Antibody Fv designs against a phage DNA packaging protein

The target is a phage DNA packaging protein, or possibly one domain of it. The site is a mostly helical surface mixing charged and hydrophobic side chains, plus some loop residues.

Target: MSMAVTGLITLEEAKAYLRIDGNEEDDLIARLIASSERLCLDTLRKEEPEETAAFKMAVLFSVAYLYEHREDADYHNLLLTLRSLLFGERKEAF

Starting Fv: VH: EVQLQQSGAELVKPGASVKLSCKASGYTFTYYEMHWVKQRPGRGLEWIGRIDPELGNIKYNLKFKSKATLTVDKPSSTAYMQLSSLTSEDSAVYYCARGDYNPEISFDYWGQGTTLTVSS VL: QAVVTQESALTTSPGETVTLTCRSSTGAITIYHFVNWVQEKPRHLFTGLIGGTSNRLPGVPARFSGSLIGNKAALTITGAQTEDEAIYFCALDIVTTHVFGGGTKLTVL

Numbering is sequential along each chain. All structures and binding effects here are computed predictions, not measurements. Each design modifies the current lead, initially the starting Fv.

1. With light-chain Phe34→Asp and Thr96→Arg, predicted affinity decreases sharply. Phe34 in CDR-L1 rests against target Arg31, Ala34 and Ser35, and Thr96 in CDR-L3 against target Glu47. The variant has no reliable pose. Burying a charge where the ring sat may be costly, but either replacement could be responsible.

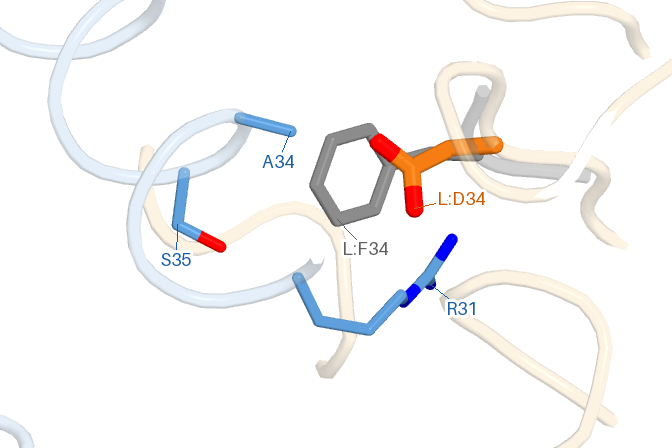
Light-chain Phe34→Asp overlaid on the earlier pose, with the old side chain gray, the new one orange, and target Arg31, Ala34 and Ser35 blue. These views use one predicted model apiece and draw its polar contacts as dashes; the description keeps to bonds found in a majority of the models.

2. Heavy-chain Asp52→Ser plus light-chain His98→Tyr is predicted to improve binding, and this becomes the current lead. Neither residue at heavy-chain 52 holds a steady contact, and both at light-chain 98 only graze target Arg38. Elsewhere, the heavy chain gains packing on target Leu39 and Leu80 but loses hydrogen bonds to Arg45 and Tyr75, so the contacts offer no clear explanation.

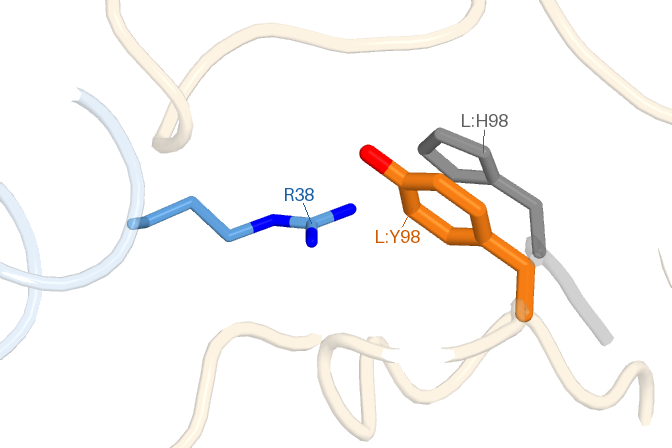
Light-chain His98→Tyr beside target Arg38.

3. For heavy-chain Tyr101→Phe and Glu104→Phe, computed binding goes down steeply. In the lead's CDR-H3, Tyr101 lies against target His76 and Leu79, while Glu104 forms a salt bridge with target Arg31. Losing the hydroxyl, the charge pair or both may explain why no dependable complex emerges.

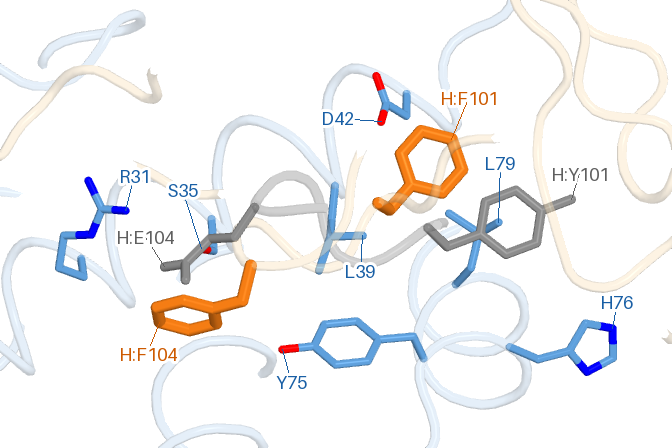
Heavy-chain Tyr101→Phe and Glu104→Phe on the earlier pose, near target Arg31, His76 and Leu79.

4. Heavy-chain Arg50→Glu with light-chain Tyr32→Phe has a strongly negative predicted effect, and the pose becomes uncertain. Arg50 sits near the like-charged target Arg38 but pairs with target Asp42, so glutamate probably trades one repulsion for another while losing the salt bridge. Tyr32, which contacts target Met3 and Ala30, also loses its hydroxyl.

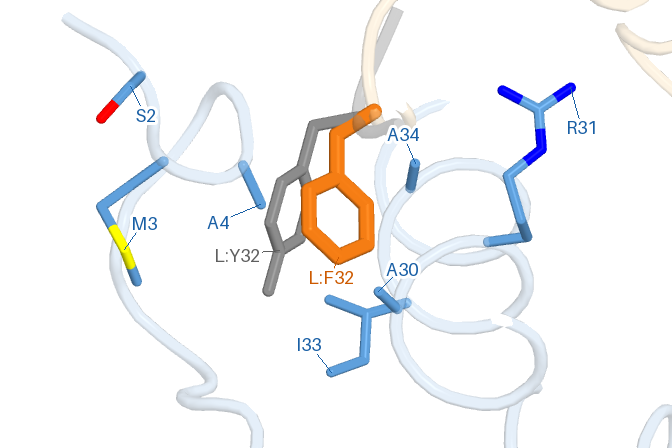
Light-chain Tyr32→Phe on the earlier pose, near target Met3, Ala30 and Ala34.

5. Predicted affinity decreases greatly with heavy-chain Pro103→Leu and Glu104→Thr. Pro103 fits against target Ser35, Arg38 and Leu39 and may stiffen CDR-H3. Leucine is bulkier and more flexible, and threonine cannot keep the salt bridge to target Arg31. The variant cannot be placed with confidence.

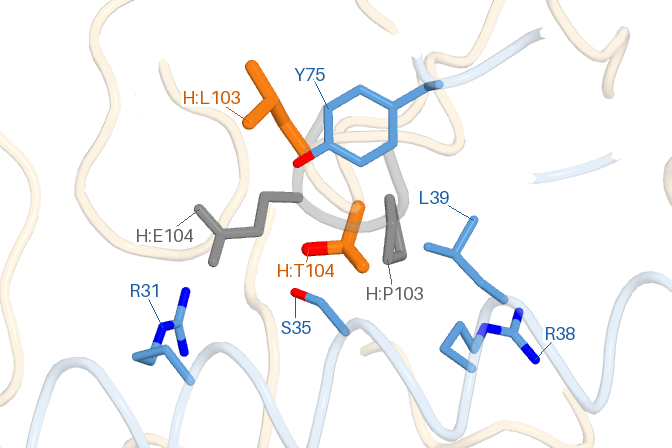
Heavy-chain Pro103→Leu and Glu104→Thr on the earlier pose, near target Arg31, Ser35, Arg38 and Leu39.

6. Light-chain Val95→Ala is predicted to impair binding severely. This CDR-L3 valine nestles against target Val5 and Arg38, whereas alanine only brushes Arg38, and the pose shifts. The branched side chain seems to fill space that keeps the antibody seated.

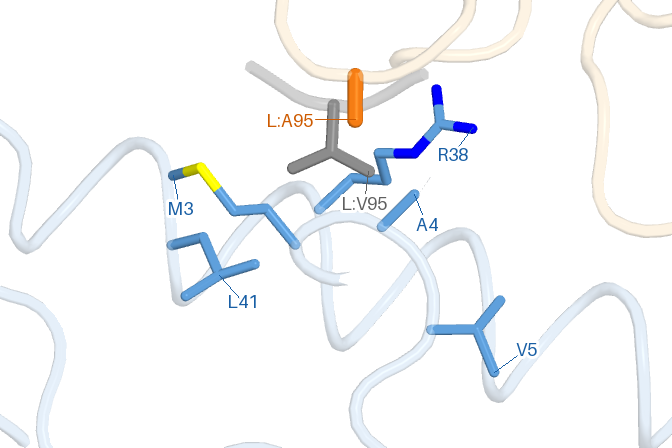
Light-chain Val95→Ala with target Val5, Arg38 and Leu41.

7. Computed binding goes down with heavy-chain Arg50→Ser and Pro103→Asp. The salt bridge to target Asp42 and the proline's packing against the helix both disappear. Neither new residue finds a steady partner, and the antibody adopts a different pose, plausibly for lack of those anchors.

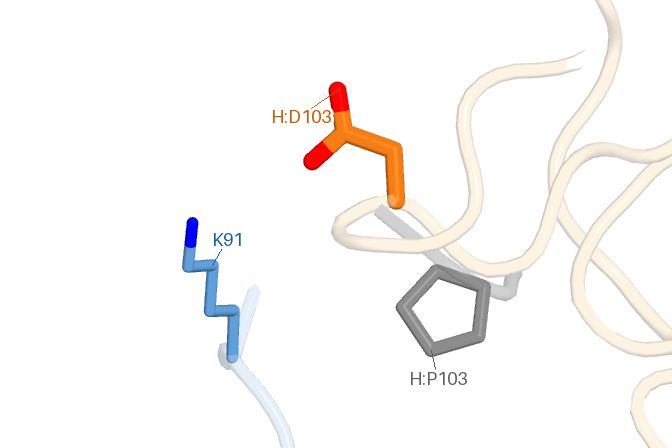
Heavy-chain Pro103→Asp near target Lys91, with the old binder overlaid on the new pose.

8. The predicted effect of heavy-chain Ser52→Asp is negative. Serine has no stable target contact, and the restored aspartate hardly reaches target Leu79. This reversal isolates a benefit from the serine introduced in design 2, perhaps through CDR-H2 shape or local charge.

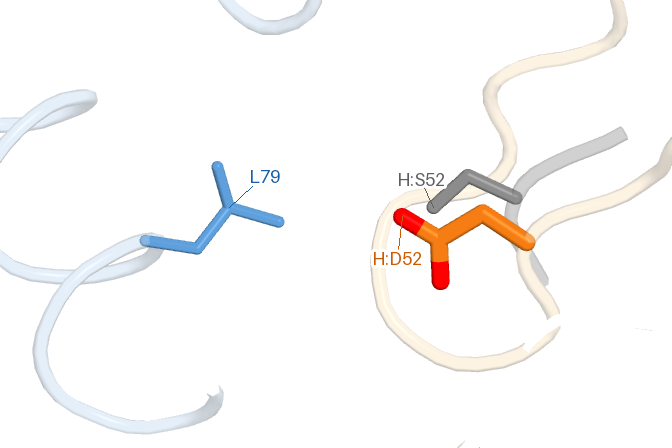
Heavy-chain Ser52→Asp beside target Leu79.

9. With light-chain Asp93→Leu, predicted affinity increases, giving a new current lead. Aspartate's salt bridge with target Arg38 gives way to leucine packing against the same residue. Heavy-chain Glu33 now pairs with that arginine, and heavy-chain Lys59 with target Glu47, although some packing on target His76, Leu80 and Arg83 is lost. Arginine has a hydrocarbon stem and a charged tip, and this arrangement may satisfy both.

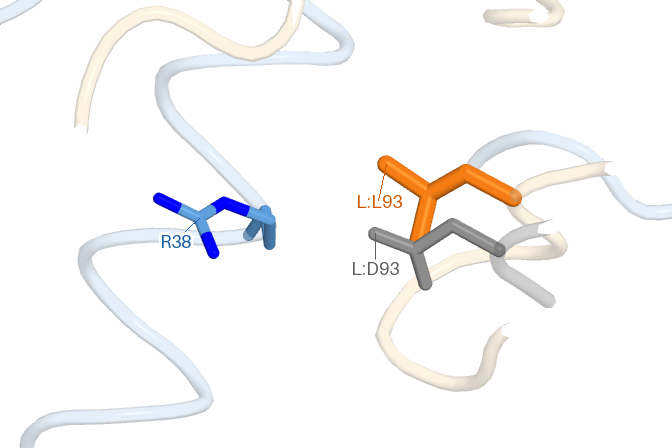
Light-chain Asp93→Leu beside target Arg38.

10. Light-chain Phe34→Asn makes computed binding go down. Asparagine still touches target Arg31 but not Ala34 or Ser35, and the backbone hydrogen bonds from light-chain Ile31 and His33 to that arginine vanish. A smaller polar side chain apparently covers this patch poorly.

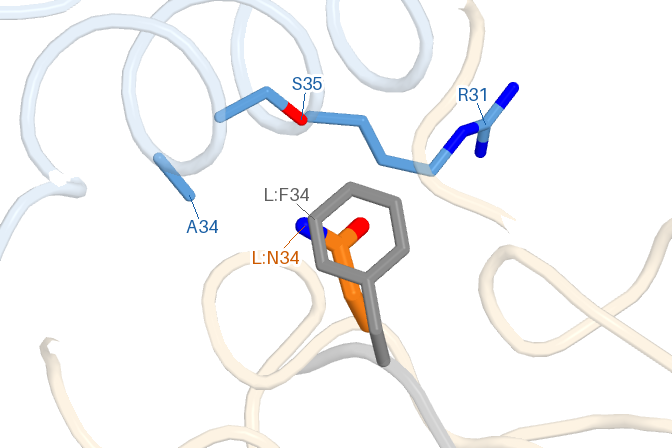
Light-chain Phe34→Asn with target Arg31, Ala34 and Ser35.

11. Combining heavy-chain Gly56→Ala with light-chain Phe34→Asp is predicted to impair binding greatly, leaving no trustworthy pose. Gly56 only skims target Arg45, while Phe34 covers the helix. Designs 1 and 10 make aspartate the likelier culprit, though alanine could also strain CDR-H2.

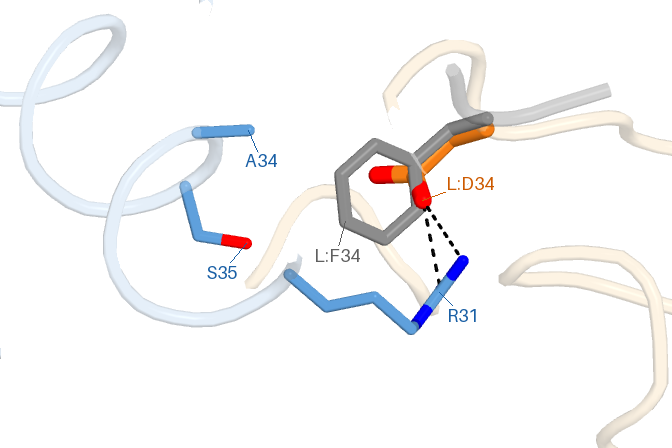
Light-chain Phe34→Asp with target Arg31, Ala34 and Ser35.

12. For heavy-chain Glu33→Asp and Tyr101→Trp, the predicted effect is strongly negative. Glu33 in CDR-H1 pairs with target Arg38, while Tyr101 hydrogen-bonds to that arginine through its backbone and leans on target Tyr75 and Leu79. Aspartate may be too short or tryptophan too large; without a credible pose, neither can be singled out.

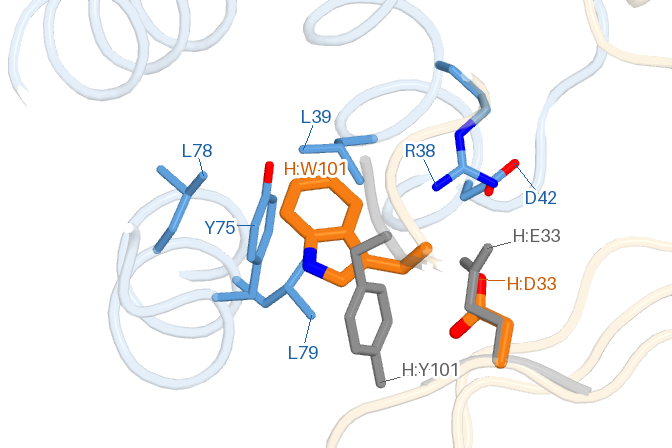
Heavy-chain Glu33→Asp and Tyr101→Trp on the earlier pose, near target Arg38, Asp42, Tyr75 and Leu79.

13. Computed binding goes down sharply with heavy-chain Tyr101→Ser and light-chain Tyr32→Leu. One ring lies against target Tyr75 and Leu79, the other against target Val5 and Ala30. Removing both likely strips packing from separate parts of the site, and no clear binding mode remains.

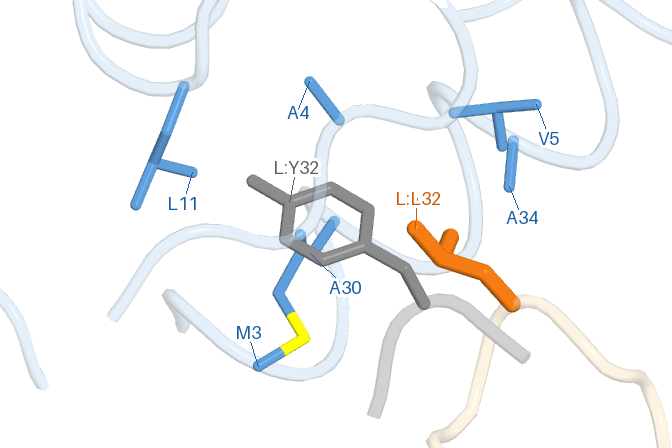
Light-chain Tyr32→Leu with target Val5, Ala30 and Ala34.

14. Heavy-chain Glu33→Gln and Glu54→Leu bring a large decrease in predicted affinity. Glutamine lacks the charge for the salt bridge to target Arg38, and leucine cannot reproduce Glu54's hydrogen bond to target His76. Either loss could account for the poorly defined complex.

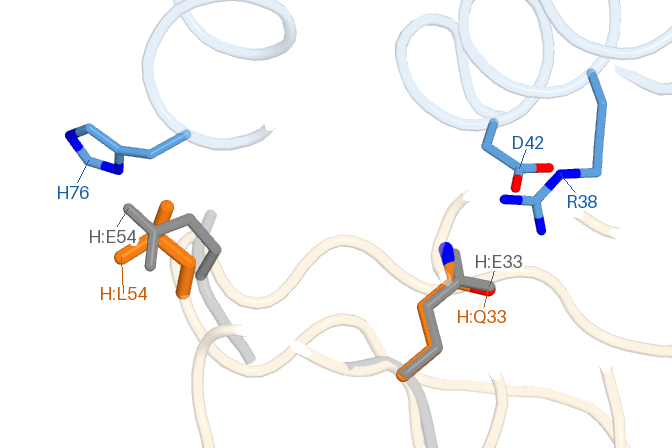
Heavy-chain Glu33→Gln and Glu54→Leu on the earlier pose, near target Arg38, Asp42 and His76.

15. Heavy-chain Leu55→Phe with light-chain Val95→Gly is predicted to impair binding. Phenylalanine keeps leucine's contacts with target Leu79 and Leu80 and adds His76 and Arg83. Glycine, however, gives up valine's hold on target Ala4 and Val5, and heavy-chain Glu33 loses its salt bridge. These losses seem to outweigh the added packing and new hydrogen bonds.

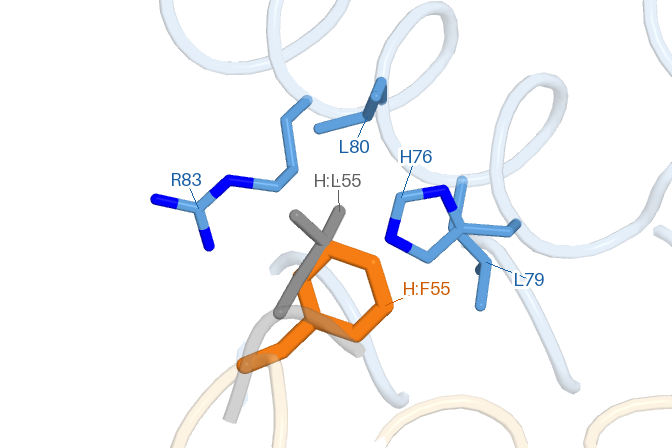
Heavy-chain Leu55→Phe with target His76, Leu79, Leu80 and Arg83.

16. With light-chain Ala28→Pro and Phe34→Leu, computed binding goes up, and both join the current lead. Position 28 makes no steady contact either way, and leucine preserves the packing on target Arg31, Ala34 and Ser35. CDR-H3 gains packing on target Arg31, Arg38 and Leu39, though some backbone hydrogen bonds are lost. Leucine may allow a closer fit, or proline may steady CDR-L1.

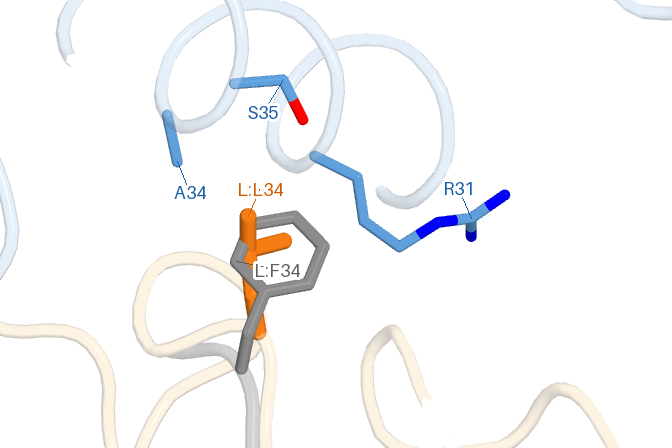
Light-chain Phe34→Leu with target Arg31, Ala34 and Ser35.

17. Predicted affinity decreases steeply with light-chain Leu34→Phe and Thr96→Val. Phenylalanine touches the same residues as leucine, while valine keeps threonine's contacts with target Arg38 and Leu41 and adds Glu47. Elsewhere, some packing on target Arg31 and Ile33 disappears. Losing a hydroxyl among charged residues may hurt, but the contacts hardly explain so large a drop.

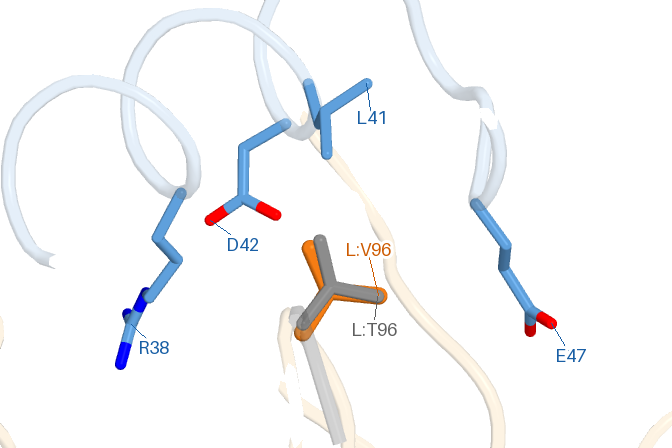
Light-chain Thr96→Val with target Arg38, Leu41, Asp42 and Glu47.

18. Light-chain Leu34→Pro and Ile94→Ser have a strongly negative predicted effect, with no convincing pose. Leu34 sits against the helix, whereas Ile94 merely grazes target Ser2, Met3 and Ala4. Proline may remove packing and distort the backbone, though serine could contribute too.

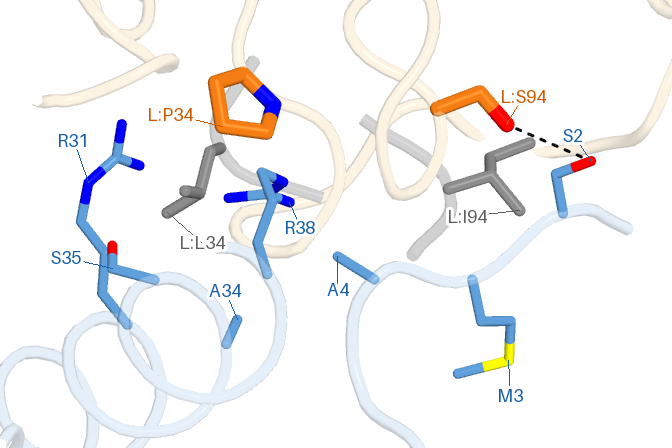
Light-chain Leu34→Pro and Ile94→Ser on the earlier pose, near target Met3, Arg31, Ala34 and Ser35.

The best overall is design 16, carrying heavy-chain Asp52→Ser and light-chain Ala28→Pro, Phe34→Leu, Asp93→Leu and His98→Tyr. Its predicted binding is far better than the starting Fv's, and its interface is confidently modelled.

Final Fv: VH: EVQLQQSGAELVKPGASVKLSCKASGYTFTYYEMHWVKQRPGRGLEWIGRISPELGNIKYNLKFKSKATLTVDKPSSTAYMQLSSLTSEDSAVYYCARGDYNPEISFDYWGQGTTLTVSS VL: QAVVTQESALTTSPGETVTLTCRSSTGPITIYHLVNWVQEKPRHLFTGLIGGTSNRLPGVPARFSGSLIGNKAALTITGAQTEDEAIYFCALLIVTTYVFGGGTKLTVL

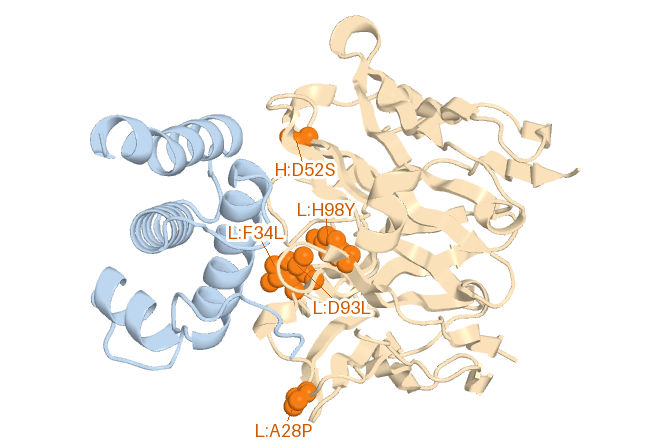
The final complex, with the target pale blue, the antibody pale orange and side chains that differ from the start as orange spheres.

The predictions favor surrounding target Arg38 with mixed chemistry: charge from heavy-chain Glu33, a hydrogen bond from light-chain Tyr98, and packing from light-chain Leu93 and Thr96 and heavy-chain Pro103. Single replacements support hydrophobic side chains at light-chain 34, 93 and 95, and serine over aspartate at heavy-chain 52.

On the less direct evidence of paired replacements, they also favor keeping the salt bridges from heavy-chain Arg50 to target Asp42 and heavy-chain Glu104 to target Arg31, along with the tyrosines at heavy-chain 101 and light-chain 32. They argue against polar residues or proline at light-chain 34, shrinking light-chain Val95, and removing a salt bridge when no other residue can take it over.